# Interface replacements in a nanobody directed at a Snodgrassella immunity protein

The target, a contact-dependent growth inhibition system immunity protein from Snodgrassella: MLKIFKALASKDKEPKTKRCNLYILPDNSFIIQGFFYENYSPGFVHSHVRARISEELIPVLLGELVLTITNTTKFIDLKEWAKDHDSYSKAFLSFAGYKNFRRLEKETACVIIKLANNVITITPTEYDRKDGGFSHLVDKEVMCSPDAESIYEHLIPLLKRSNYEHLAS

The starting nanobody (VHH): QVQLVESGGGLVQPGGSLRLSCAASGRIFSKRNMNWVRQPPGKGLEWVSGINGKGDRKTYADSVEGRFTIIRDNDKKMVYLQMTSLKTEDTAVYYCARTNGDGFLRPYEGQGTQVTVSS

Predicted structure:
Amino acid sequence: MLKIFKALASKDKEPKTKRCNLYILPDNSFIIQGFFYENYSPGFVHSHVRARISEELIPVLLGELVLTITNTTKFIDLKEWAKDHDSYSKAFLSFAGYKNFRRLEKETACVIIKLANNVITITPTEYDRKDGGFSHLVDKEVMCSPDAESIYEHLIPLLKRSNYEHLAS
Amino acid sequence: QVQLVESGGGLVQPGGSLRLSCAASGRIFSKRNMNWVRQPPGKGLEWVSGINGKGDRKTYADSVEGRFTIIRDNDKKMVYLQMTSLKTEDTAVYYCARTNGDGFLRPYEGQGTQVTVSS
Repeated sequence: MLKIFKALASKDKEPKTKRCNLYILPDNSFIIQGFFYENYSPGFVHSHVRARISEELIPVLLGELVLTITNTTKFIDLKEWAKDHDSYSKAFLSFAGYKNFRRLEKETACVIIKLANNVITITPTEYDRKDGGFSHLVDKEVMCSPDAESIYEHLIPLLKRSNYEHLAS
Repeated sequence: QVQLVESGGGLVQPGGSLRLSCAASGRIFSKRNMNWVRQPPGKGLEWVSGINGKGDRKTYADSVEGRFTIIRDNDKKMVYLQMTSLKTEDTAVYYCARTNGDGFLRPYEGQGTQVTVSS
């Protein structure tokens, strides 16, 4: 029996840099939040791809979820994203259990994960009391191979809420 | 810890002009993308315009393109929205909003400024 398959020659374009954020919540659960890449600024904006993982599952699933969600990064047109900006913000805040970003930032910690050139970069943040939001601690970033085990190993030192000044108490 | 203060709103006739101002504080202002968003009466937030940290890239919603201009002054930590050819549908509370390093648009960090376009 002879079957002829027509191969599709084109592949969707993907951003050179992919990203997720890891948020550490008061109940010691974690949110992994995915991103789009937009070429205009350029930069990253939140997508609708996200997961929440309970504390007991962190050793088993965290590395895989981080890698998987980071790899969902796709291009978006900034104007189209901006038309729906309220939806992205409200969906994330509702998912996290917060009314606004100011409260979320005061009560959580954030870690930035990027994938570029087959290297994972993990950048811790600190809460910025003056400006609000999370400032990237670029001088403390680390790199690892893009696999679940290596990602988890390098995240371990960053997972405790007590390591963050604004959360220590 | 109010970081953004909007001003310059008011009552204006159709075809008129207004310039909105947003005073920001904080030492990292020039690294933030800044935006104007608006909330018409009884409606949700609508994005109006954005400008990148350097100020060399500007974007506008289709409904305001050609009529509104976003401007930033990084030395003074100010963002402006120059509005011309105003229409009744431009009536809204206007907020400036940053896109933080975590990739979220952050409305409601200021109280907003009311623009009313009425004949």

The site comprised a strand-and-loop segment of the target from Asp128 to His136, a loop around Tyr40, and helices bearing Trp81, His85, Phe101 and Glu105. Numbering is sequential along each chain and follows no antibody scheme. All structures and binding outcomes were computed, and none was measured. Each variant was compared with its parent, the best design up to that point.

## 1. p.Ile28Asn + p.Asp102Arg

Binder Ile28 rested against target Asp131, while binder Asp102 hydrogen-bonded through its backbone to target His46 and lay near the like-charged Glu105. Predicted affinity fell sharply. No reliable pose emerged, and the effects of the two replacements could not be separated.

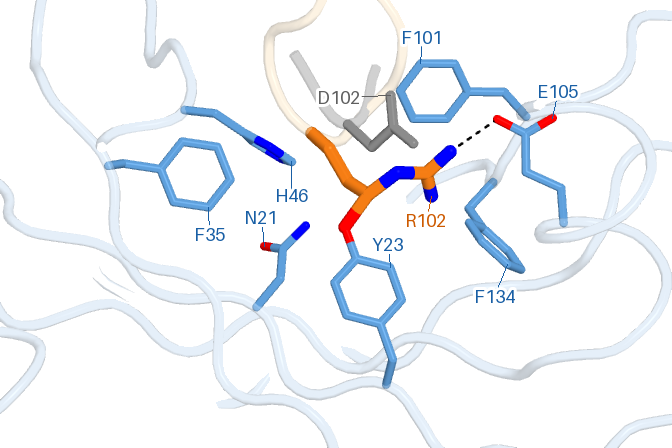
Close-up of p.Asp102Arg (old side chain gray, new orange) with target residues in blue, including Tyr23, His46 and Glu105. Throughout, dashed lines are the polar contacts of just the one model drawn; the discussion ignores those that don't recur across predictions.

## 2. p.Arg57Tyr

In CDR2, Arg57 lay against target Tyr40 and hydrogen-bonded to the backbones of Asn39 and Tyr40. The variant was predicted to bind worse. Its placement was uncertain, but a rigid ring may have suited this loop less than a flexible hydrogen-bond donor did.

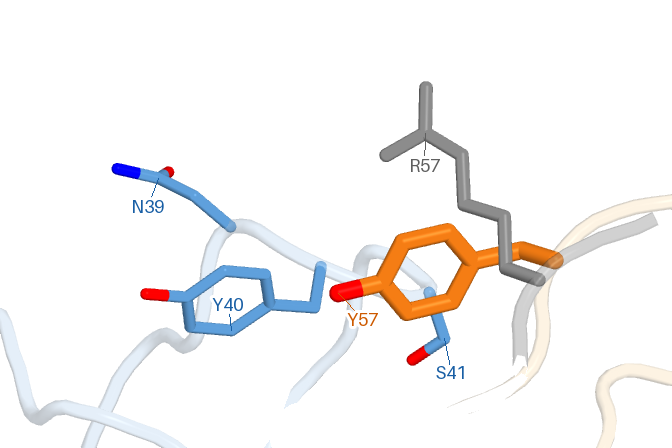
p.Arg57Tyr beside target Asn39, Tyr40 and Ser41.

## 3. p.Ile28Thr

In CDR1, Ile28 offered target Asp131 only a nonpolar surface. With threonine, predicted affinity rose, and the variant became the parent. Thr28 contacted target Asp128 and Asp131, hydrogen-bonding to the latter through both backbone and side chain, while binder Arg32 gained bonds to target Phe134 and Ser135. Threonine probably suited this acidic patch by adding a hydroxyl to a similarly branched shape.

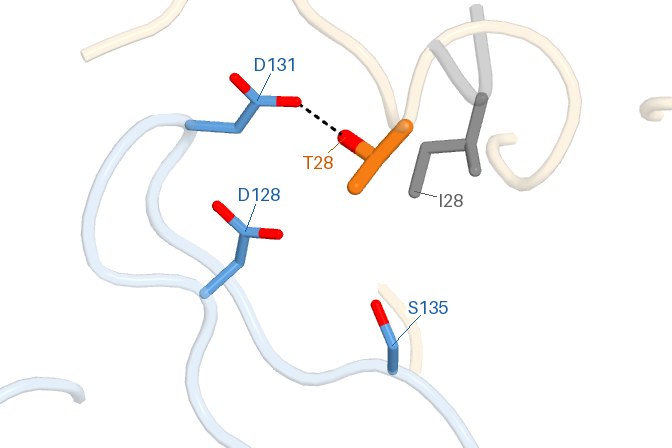
p.Ile28Thr with target Asp128, Asp131 and Ser135.

## 4. p.Arg32Lys

Binder Arg32 hydrogen-bonded to target Ser135 and the Phe134 backbone. Predicted affinity was much lower with lysine, which held no stable contact. Since the charge was conserved, the position apparently depended on arginine's reach and multiple donors.

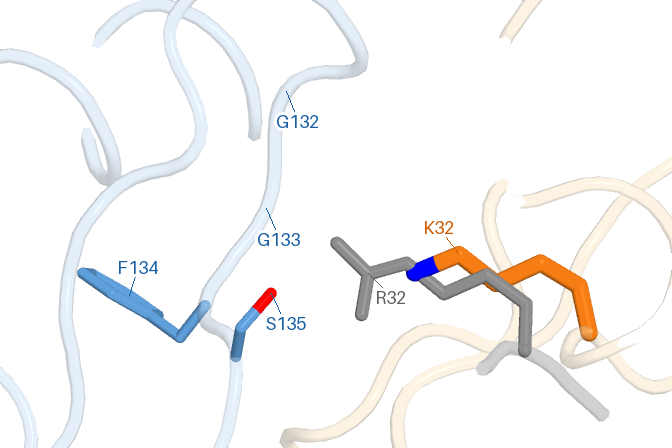
p.Arg32Lys alongside target Gly132 to Ser135.

## 5. p.Asn33Ile

Binder Asn33 had no persistent target contact in the parent. Isoleucine was predicted to be harmless but no better, and was not retained. It met target Pro42, a nonpolar contact that seemed to add little by itself.

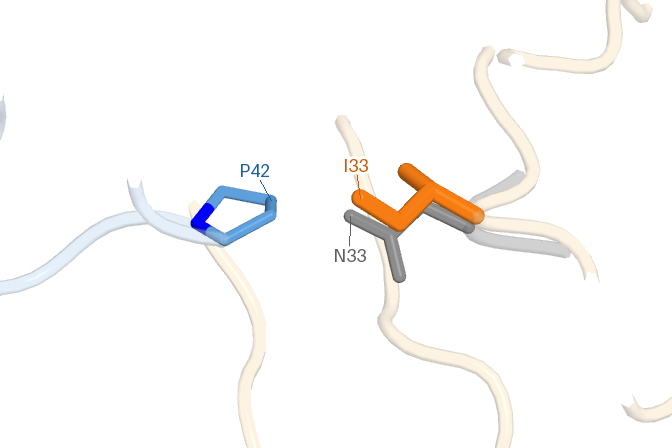
p.Asn33Ile next to target Pro42.

## 6. p.Asn100Thr

In CDR3, Asn100 hydrogen-bonded to target Glu105 and sat against Gly133. The variant was predicted to bind more tightly and became the parent. Thr100 kept the Gly133 contact without the Glu105 bond. Binder Asp102 no longer lay close to target Glu105, and binder Asp62 gained a salt bridge with target Lys79, so the benefit may have been indirect and electrostatic.

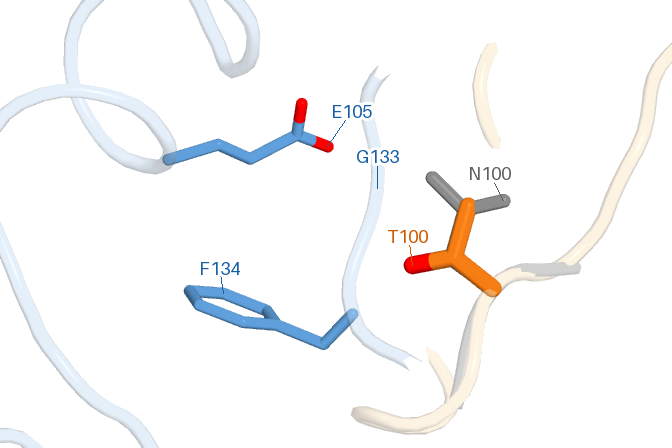
p.Asn100Thr with target Glu105, Gly133 and Phe134.

## 7. p.Thr100Gly + p.Gly101Ile

Binder Thr100 contacted target Gly133, and the backbone of binder Gly101 bonded to target Arg19, Phe134 and His136. Predicted affinity fell. Ile101 touched a broad patch including target Ile112 and Thr125 but kept only the Arg19 bond, while Gly100 disengaged and binder Arg32 lost its bonds. The added packing probably could not compensate, although neither replacement was tested alone.

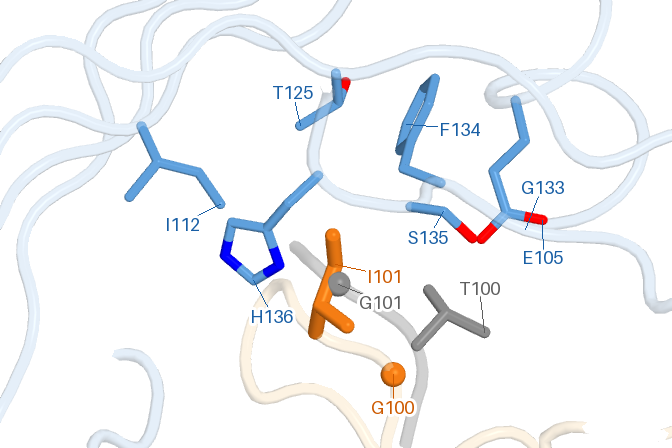
p.Thr100Gly + p.Gly101Ile near target Ile112, Thr125 and Gly133 to His136.

## 8. p.Leu105Gln

Leu105 of CDR3 only grazed target Trp81, His85 and Phe101. The variant was predicted to bind far more weakly and could not be placed with confidence. These aromatic surroundings may have favored a hydrophobic residue more than the light contacts suggested.

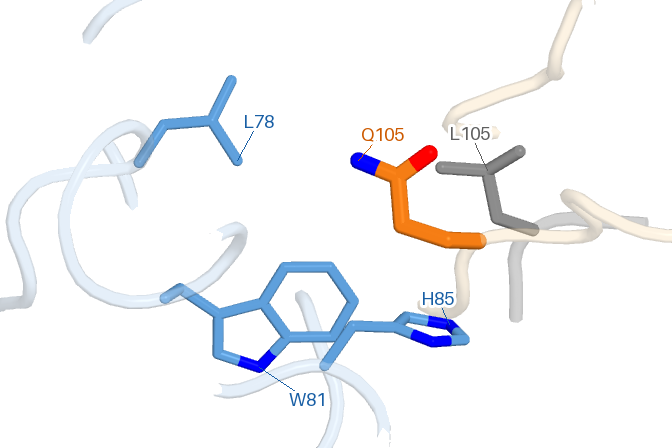
p.Leu105Gln with target Leu78, Trp81 and His85.

## 9. p.Arg106Phe

Binder Arg106 lay against target Phe101 and formed a salt bridge with Glu105. Phenylalanine was predicted to be very harmful. No dependable pose was obtained, but loss of the charge pair was a plausible cause.

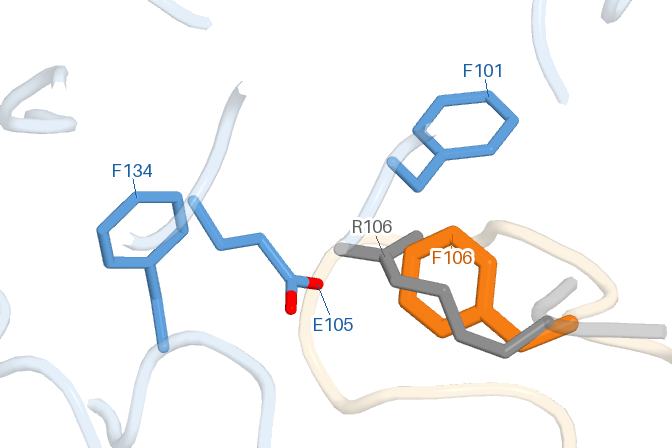
p.Arg106Phe near target Phe101, Glu105 and Phe134.

## 10. p.Leu105Asp

This replacement removed the binder leucine that lightly touched target Trp81, His85 and Phe101. Predicted affinity fell steeply, and the binding geometry was unresolved. As with glutamine, a polar group was probably costly to shield from water among these rings.

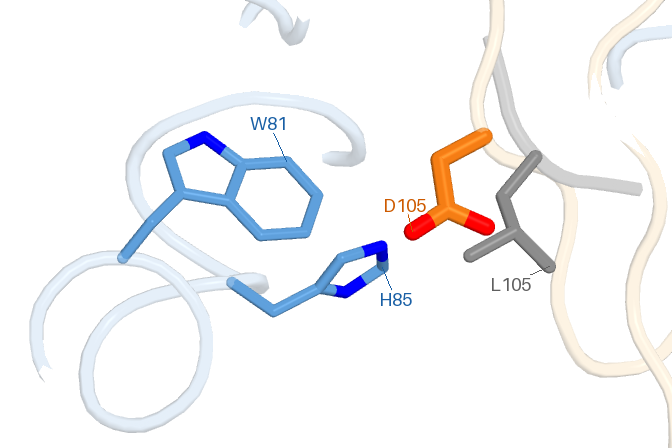
p.Leu105Asp beside target Trp81 and His85.

## 11. p.Arg27Glu + p.Lys31Asn

Binder Arg27 formed a salt bridge with target Asp128, contacted Lys130 and bonded through its backbone to Asp131; binder Lys31 brushed target Ser135. The variant was predicted to bind much worse. Glu27 made only marginal contacts and Asn31 no lasting ones. Charge reversal beside two aspartates was the likelier cause, though it was not isolated.

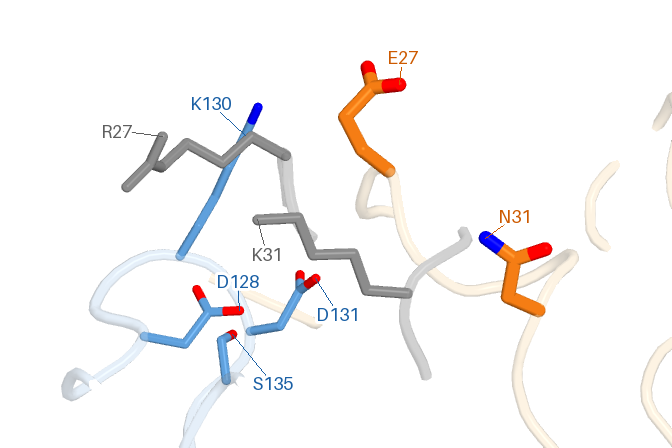
p.Arg27Glu + p.Lys31Asn with target Asp128, Lys130, Asp131 and Ser135.

## 12. p.Thr28Arg + p.Lys58Thr

Binder Thr28 touched target Asp128 and hydrogen-bonded to Asp131, whereas binder Lys58 had no regular partner. Predicted affinity was far lower. Arg28 formed salt bridges with target Glu126 and Asp128 and bonded to Ser135, while Thr58 remained unengaged. The Asp131 bonds disappeared, as did that between binder Arg32 and target Phe134, suggesting that the long side chain disturbed the local network, though the pairing left this uncertain.

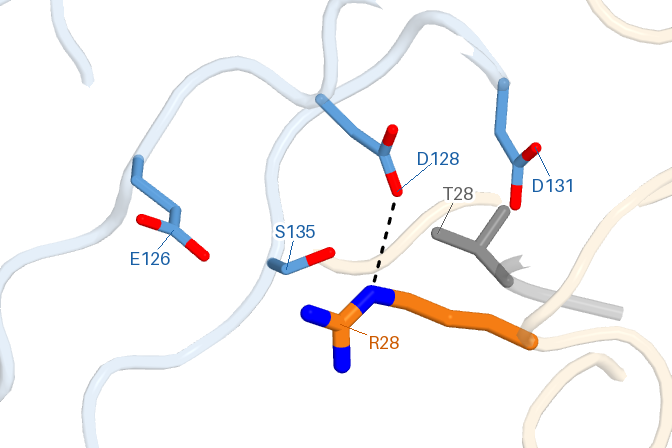
p.Thr28Arg among target Glu126, Asp128, Asp131 and Ser135.

## 13. p.Arg27Gly

The side chain of binder Arg27 paired with target Asp128 and lay against Lys130. With glycine, predicted affinity fell greatly. Only the backbone bond to target Asp131 survived at this position, which implicated the lost side-chain contacts and perhaps greater loop flexibility.

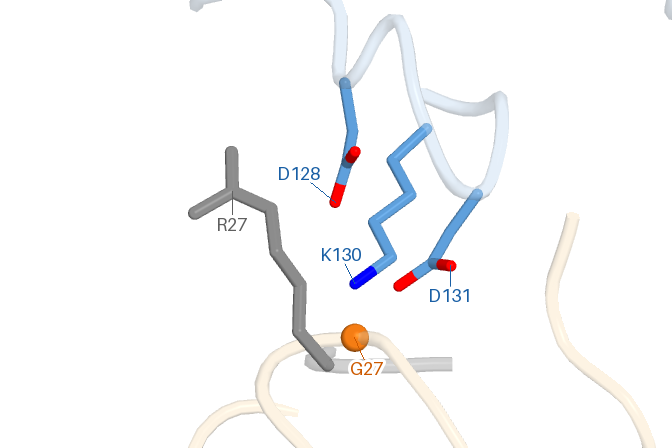
p.Arg27Gly near target Asp128, Lys130 and Asp131.

## 14. p.Arg98His

At the base of CDR3, Arg98 hydrogen-bonded to the backbones of target Asp131 and Gly132. Histidine was predicted to be strongly harmful. It made no sustained contact, presumably being too short, and binder Arg32 also lost its bonds to target Phe134 and Ser135.

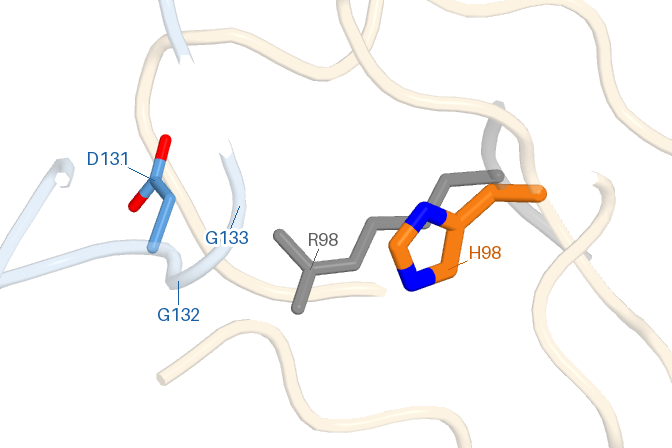
p.Arg98His alongside target Asp131, Gly132 and Gly133.

## 15. p.Asn33Ile + p.Lys58Thr

Neither Asn33 nor Lys58 of the binder engaged the target consistently. Predicted affinity was higher, and both replacements were carried forward. Ile33 rested on target Pro42, and Thr58 skimmed target Tyr40. Ile33 alone had been neutral, but in an earlier parent, so neither replacement could be credited separately. These modest contacts did not fully explain the gain.

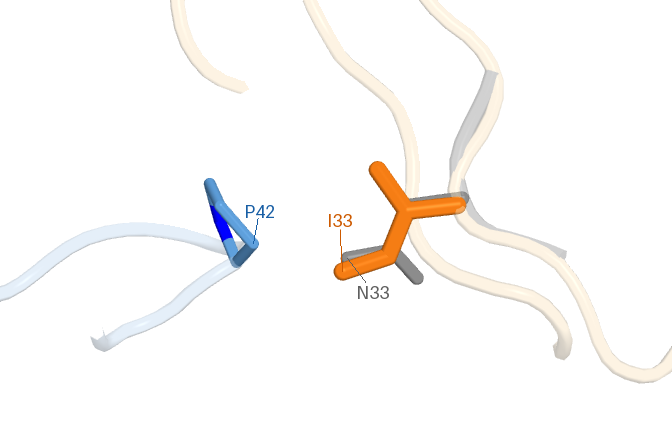
p.Asn33Ile with target Pro42.

## 16. p.Arg57Ile

In this parent, binder Arg57 made only glancing contact with target Ser41. The variant was predicted to bind more weakly. Ile57 packed against target Tyr40 and Ser41, so the contacts did not account for the loss. Together with the tyrosine variant, the result suggested a preference for a flexible, charged side chain.

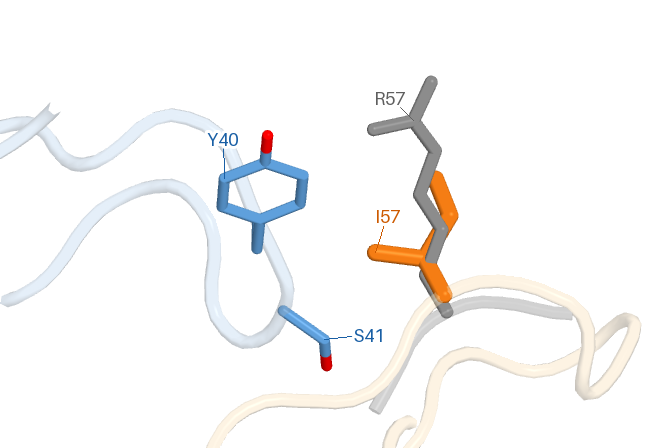
p.Arg57Ile beside target Tyr40 and Ser41.

## The final design and the target's preferences

Variant 15 was the best overall. It carried p.Ile28Thr + p.Asn33Ile + p.Lys58Thr + p.Asn100Thr, had a confidently modelled interface, and was predicted to bind far better than the starting nanobody.

Final sequence: QVQLVESGGGLVQPGGSLRLSCAASGRTFSKRIMNWVRQPPGKGLEWVSGINGKGDRTTYADSVEGRFTIIRDNDKKMVYLQMTSLKTEDTAVYYCARTTGDGFLRPYEGQGTQVTVSS

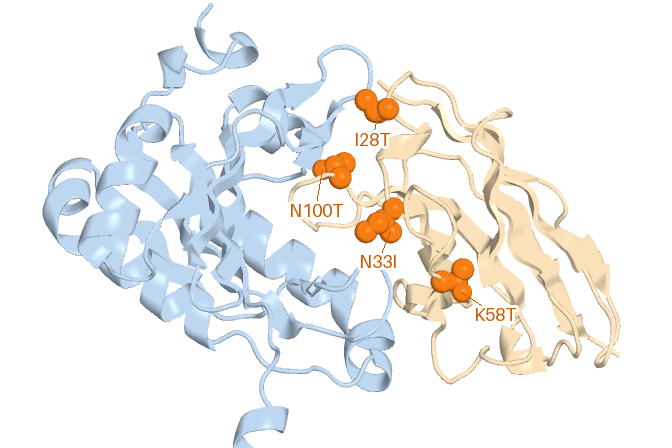
The final complex, with the target pale blue, the binder pale orange and side chains differing from the start as orange spheres.

The predictions favored a polar network along target Asp128 to His136. On the binder, this meant arginine at 27 for a salt bridge, arginines at 32 and 98 for bonds to the target backbone, compact threonines at 28 and 100, and glycine at 101. Against the target helices, they favored hydrophobic Leu105 and cationic Arg106; binder Trp47 and Phe104 also packed broadly there but were never varied. Near the target's Tyr40 loop, they favored binder Arg57, with Ile33 and Thr58 together.

The predictions disfavored polar residues at binder position 105, tyrosine or isoleucine at 57, and every tested replacement of an interface arginine, even by lysine. They also argued against gaining new packing or salt bridges at the expense of existing hydrogen bonds.